# A minibinder against a SUKH-1 protein, one side chain at a time

The binder covered a largely acidic surface on an SMI1 / KNR4 family (SUKH-1) protein from Gammaproteobacteria. Strands, loops and a stretch of helix contributed glutamates and aspartates to this surface, with exposed isoleucine, valine and phenylalanine side chains among them. The structures here were all predicted, and every statement about binding was inferred from them rather than measured.

Target sequence: MNLQAAVNLINSFSTRELPLRVGVDGAISRALEKHKSVSLPPELKAYIDTLCPQQSFIFEGVGSPINILTTADLSWSMPGYNIDPETLAPIVGWKDSWFLIANEGGEPIIVDISETNSTSTVYSAIQGGEGWEFAPIADSIGLFLLCAAAIEHAMDFPGVDEALDDDFNLADKAAQWLFPFIKQHAPTYYEEWVAVFENYEDAM

Starting binder, 76 residues: MEELKREIRNTKKRIKRAENKAVAYLHERGELPADADPRIIEAIGKSRYIPKGATYLKLLDKLERLEKELAEKEAQ

Each variant made one change to the template, meaning the best design up to that point. Only a variant that ranked better replaced it.

## Along the target's loops

The first variant changed Thr55 to Tyr in helix 3 of the binder. The threonine had rested against target Phe168 and hydrogen-bonded to the backbone of target Asp166. Predicted binding was weaker, and the variant could not be placed reliably on the target. A tyrosine ring was probably too large for a spot so close to the target's backbone.

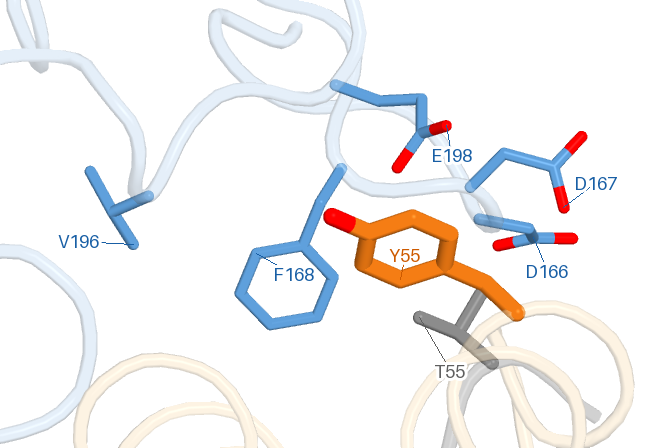
Thr55 to Tyr, laid onto the template's pose, with the old side chain in gray, the new one in orange, and target Asp166, Phe168 and their neighbors in blue. Dashes in these pictures mark polar contacts in a single prediction; a bond that most other predictions lack is treated as absent in the text.

In binder helix 1, Asn20 to Gly removed a side chain that lay against target Gly63 and hydrogen-bonded to Ser64. The variant ranked about the same, so the asparagine stayed. Glycine only grazed Gly63. Elsewhere, binder Pro51 met target Asp166, and binder Thr55 lost its bond to that residue's backbone. The bond to Ser64 seemed to matter little.

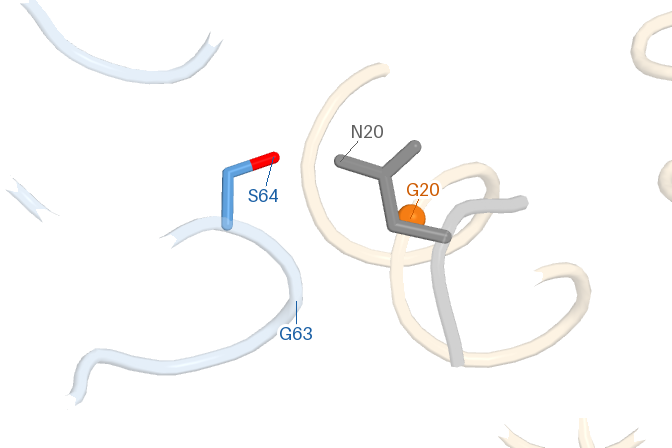
Asn20 to Gly beside target Gly63 and Ser64.

## Helix 1 and the target's strands

Next came Lys13 to Met. The binder's lysine had formed salt bridges with target Glu104 and Glu107, hydrogen-bonded to the backbone of Ala125 and touched Ile126. The change was expected to hurt badly, and no dependable pose emerged. Methionine has much of lysine's length but no charged tip, which suggested that the polar contacts were the important ones.

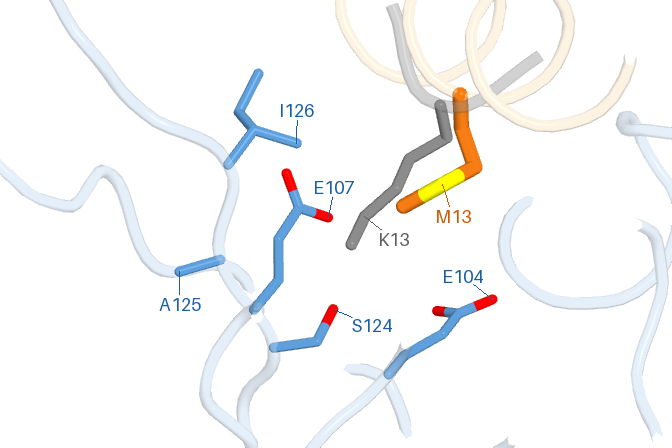
Lys13 to Met, laid onto the template's pose, near target Glu104, Glu107, Ala125 and Ile126.

One turn earlier in the helix, Arg9 to Ile replaced a side chain lying across target Ile126 and Ala135. This variant ranked worse, and its position on the target was uncertain. Short and branched close to the backbone, isoleucine may have been unable to cover the same stretch of strand.

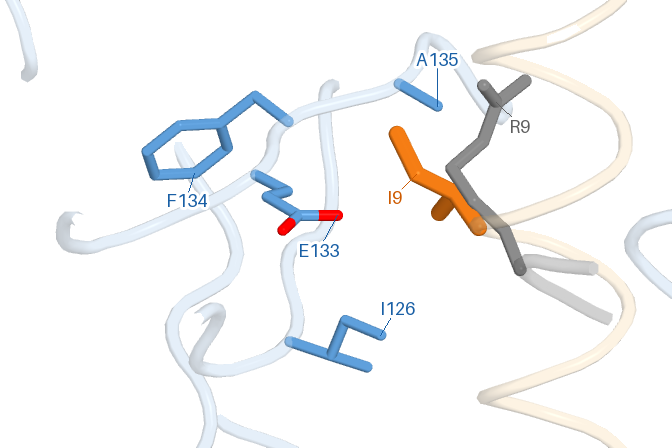
Arg9 to Ile beside target Ile126, Glu133, Phe134 and Ala135.

Lys16 to Ala trimmed a binder residue that only brushed target Glu107. The variant was predicted to bind better and became the template. Alanine sat against target Gly63, and the binder shifted. Its Lys5 gained a salt bridge with target Glu133, and its Ile8 reached target Ile126. In exchange, binder Arg6, Arg9 and Lys12 lost contacts with target Thr188, Ala135 and Ile126, respectively. Removing a long, underused side chain may have let the helix settle more comfortably.

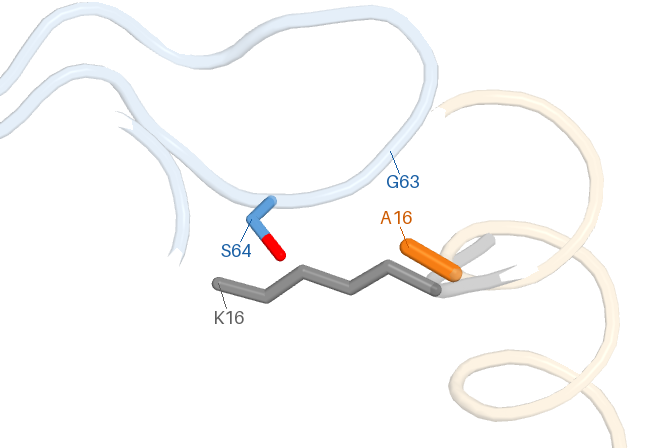
Lys16 to Ala near target Gly63 and Ser64, with the old binder laid onto the new pose.

Lys5 to Glu reversed the charge of the binder residue now touching target Ile126 and paired with Glu133. Predicted binding was far weaker, with no trustworthy pose. The likely cause was that attraction to Glu133 had turned into repulsion.

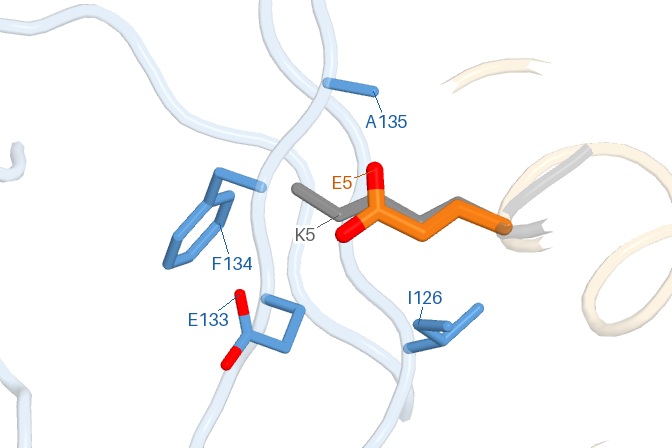
Lys5 to Glu, laid onto the template's pose, near target Ile126 and Glu133.

## Around target Phe168 and Val196

In binder helix 3, Leu59 to Phe enlarged a side chain in contact with target Phe168. The variant ranked far worse. The new ring still met Phe168, while binder Lys21 lost a salt bridge with target Glu162 and binder Arg14 gained packing against target Glu198. These small differences did not readily explain so large a drop.

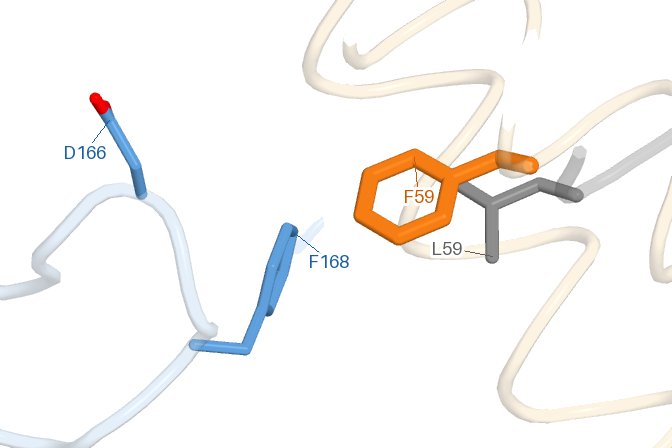
Leu59 to Phe beside target Asp166 and Phe168.

Asn10 to Ser shortened a binder residue that leaned on target Val196. Predicted binding was essentially unchanged, and the template kept its asparagine. Serine also reached Val196, so either small polar side chain apparently sufficed.

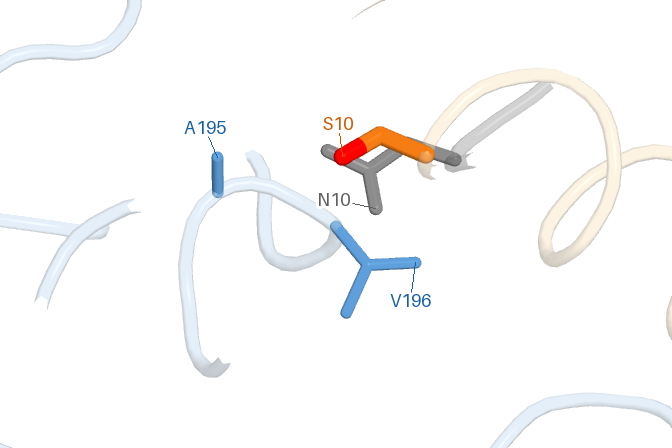
Asn10 to Ser beside target Ala195 and Val196.

The following variant changed Lys13 to Trp. In this template's pose, the binder's lysine lay against target Val196 without its earlier salt bridges. The change was predicted to diminish binding sharply, and the complex could not be modelled with confidence. A bulky, neutral ring probably fitted poorly here, and it offered no countercharge to the nearby target glutamates.

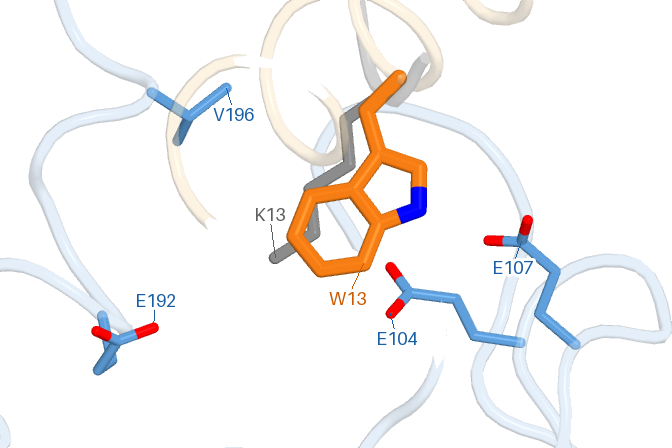
Lys13 to Trp, laid onto the template's pose, among target Glu104, Glu107, Glu192 and Val196.

In the binder loop before helix 3, Lys52 to Tyr replaced a residue that touched target Asp166 and formed a salt bridge with it. This change was expected to help and was carried forward. Tyrosine gave up the charge pair but lay against both Asp166 and Phe168 of the target. An exposed salt bridge competes with water, so covering the phenylalanine with another ring may have been worth more.

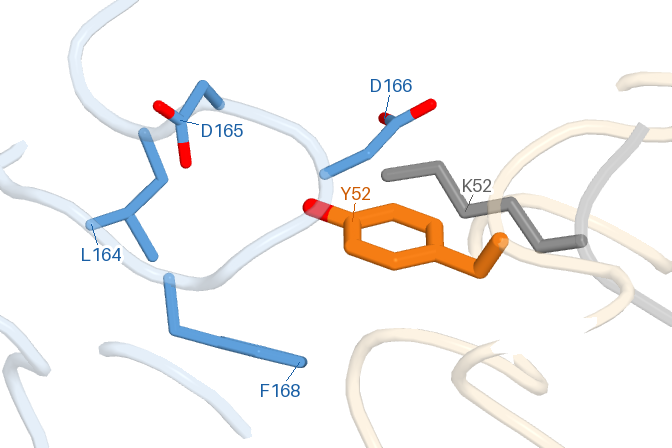
Lys52 to Tyr beside target Leu164, Asp165, Asp166 and Phe168.

## The binder's ends and the target's glutamates

Near the binder's C terminus, Glu74 to Asn neutralized a side chain that hydrogen-bonded to the backbone of target Gly129 and sat near the like charge of Glu133. The ranking hardly moved, and the change was not kept. Asparagine hydrogen-bonded to Glu133 instead, so any relief from repulsion may have been offset by the lost backbone bond.

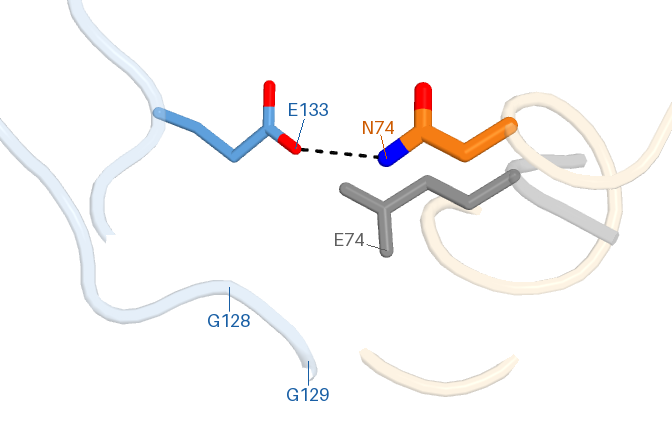
Glu74 to Asn near target Gly128, Gly129 and Glu133.

At the other end of the binder, Arg6 to Glu replaced a residue that formed salt bridges with both Glu191 and Glu192 on a target helix. The variant was predicted to bind far worse and had no reliable pose. A third carboxylate beside those two would presumably have been repelled.

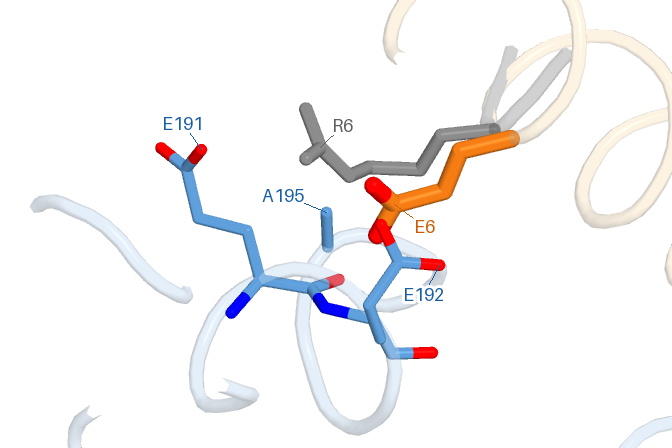
Arg6 to Glu, laid onto the template's pose, near target Glu191, Glu192 and Ala195.

## The binding face of helix 1

Arg14 to Ile altered a binder residue that touched target Phe168 and Val196, hydrogen-bonded to the Val196 backbone and paired with Glu198. It ranked worse. Isoleucine kept both nonpolar contacts but made neither polar one. The pose also shifted, and binder Tyr52 came away from target Asp166. Packing alone apparently could not make up for arginine's charged end.

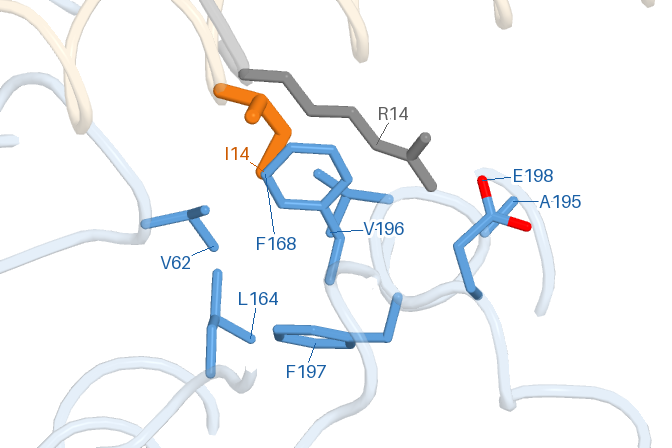
Arg14 to Ile among target residues including Phe168, Val196 and Glu198.

Arg14 to Phe put a ring in place of the same arginine, with its bonds to target Val196 and Glu198. Predicted binding was much weaker than the template's. The ring rested on target Ala195 and Val196, lacking the polar bonds and the Phe168 contact as well. Both variants pointed to a need for reach combined with a charged, hydrogen-bonding tip.

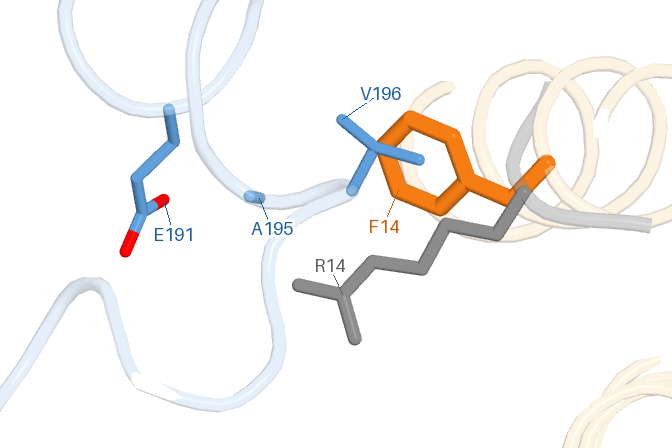
Arg14 to Phe near target Glu191, Ala195 and Val196, with the old binder laid onto the new pose.

Arg9 to Phe replaced a binder arginine that by now touched target Ile126 and formed a salt bridge with Glu192. The change was predicted to boost binding and entered the template. The ring spread over two target strands, Ser124 through Ile126 and Glu133 through Ala135. Binder Lys12 and Lys13 gained salt bridges with target Glu133 and Glu107, respectively, and binder Asn20 again bonded to target Ser64. Since isoleucine had fared worse here in an earlier template, the benefit probably came from the ring's broad, flat shape more than from hydrophobicity alone.

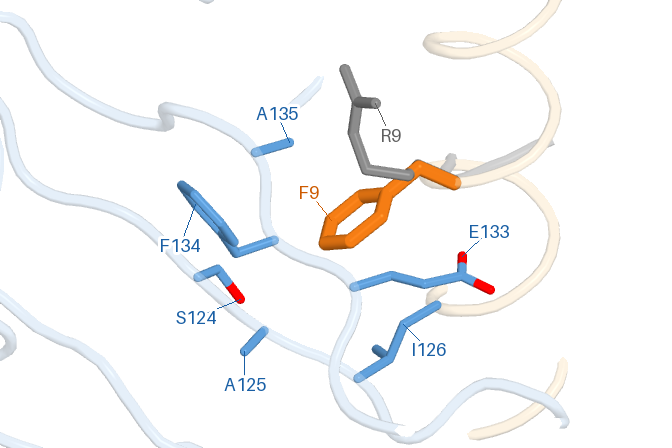
Arg9 to Phe near target Ser124 through Ile126 and Glu133 through Ala135, with the old binder laid onto the new pose.

## Salt bridges across the interface

In binder helix 3, Lys58 to Arg exchanged the partner in a salt bridge with target Glu198. The variant was predicted to bind about as well, and lysine remained. Arginine made the same bridge, suggesting that either positive side chain would serve.

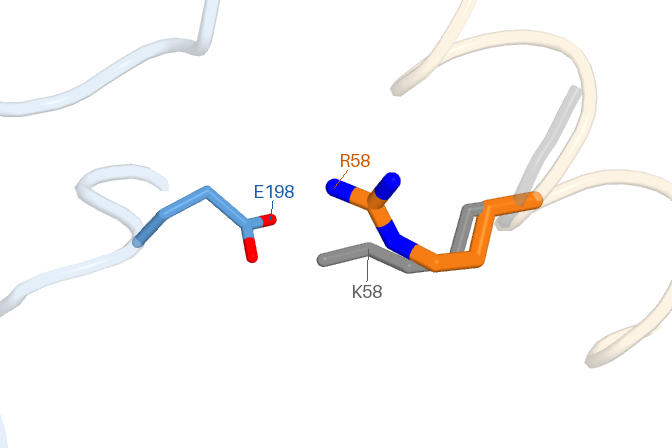
Lys58 to Arg beside target Glu198.

Lys13 to His changed a binder residue that once more bridged target Glu104 and Glu107, while bonding to Ser124 and touching Ile126. The variant ranked far worse. Histidine kept only the Ser124 hydrogen bond, and binder Asn20 lost its bond to the backbone of target Gly63. Histidine is shorter and mostly neutral, so the missing positive charge was the likeliest thing it shared with methionine and tryptophan here.

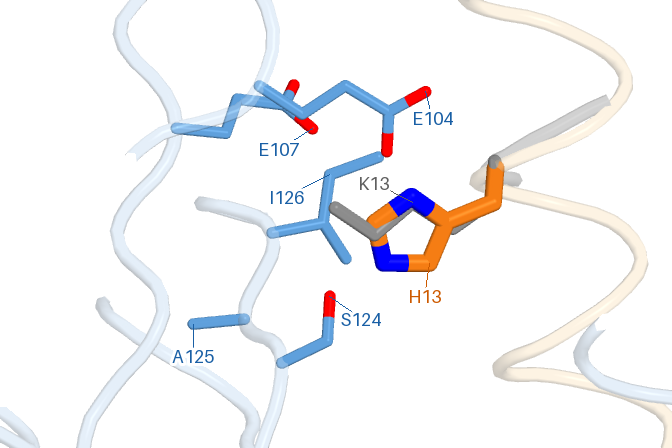
Lys13 to His near target Glu104, Glu107, Ser124 and Ile126.

Arg6 to Gln replaced a binder side chain that now hydrogen-bonded to the backbone of target Thr188 and paired with Glu192. The change was expected to hurt. Glutamine made only a hydrogen bond to Glu192, while binder Asn10 lost its own bond to that residue and binder Lys12 lost its bridge to target Glu133. Together with the larger penalty for glutamate, this implied a preference for positive charge.

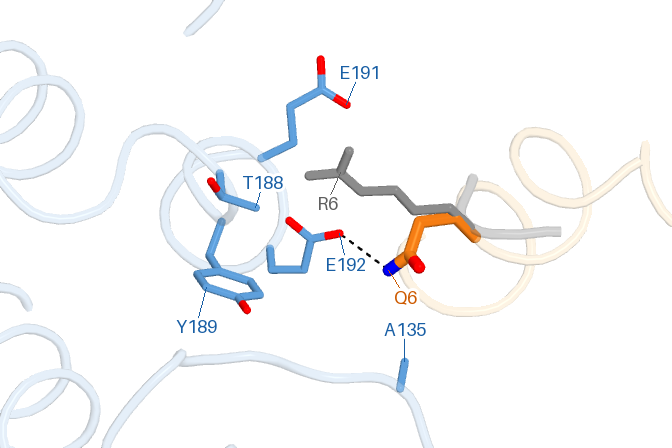
Arg6 to Gln near target Thr188, Glu191 and Glu192.

## The whole interface

The best design carried three changes: Lys16 to Ala, Lys52 to Tyr and Arg9 to Phe. It ranked far better than the starting binder, and its interface was predicted with confidence.

Final binder: MEELKREIFNTKKRIARAENKAVAYLHERGELPADADPRIIEAIGKSRYIPYGATYLKLLDKLERLEKELAEKEAQ

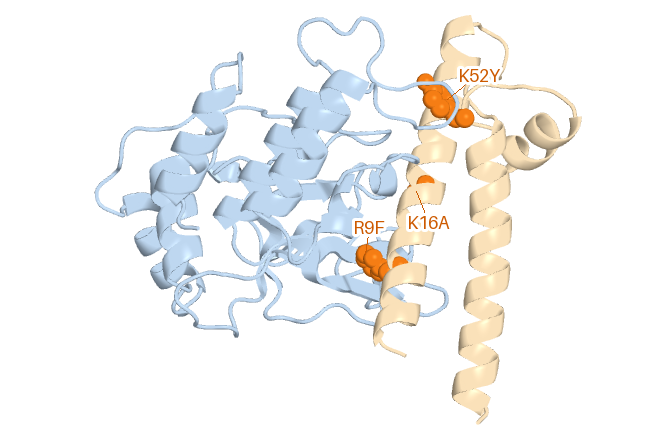
The final complex, with the target in pale blue, the binder in pale orange and the side chains that differ from the start as orange spheres.

The predictions favored a binder helix that placed long, positive side chains against the target's glutamates: Lys13 at Glu104 and Glu107, Arg6 at Glu192, and Arg14 at Glu198. Every replacement tried at these three binder positions ranked worse. Binder Arg17 also paired with target Glu104, but was never varied.

Aromatic rings were favored at two binder positions, even at the cost of a salt bridge: Phe9 on the strands around target Ile126, and Tyr52 against target Phe168. The smaller of the residues compared was preferred at binder Ala16, Thr55 and Leu59, while positions 10, 20, 58 and 74 each tolerated the one change tried.

The predictions argued against acidic residues at binder positions 5 and 6, neutral replacements at 6, 13 and 14, a short branched side chain at 9, and aromatic bulk at 55 and 59.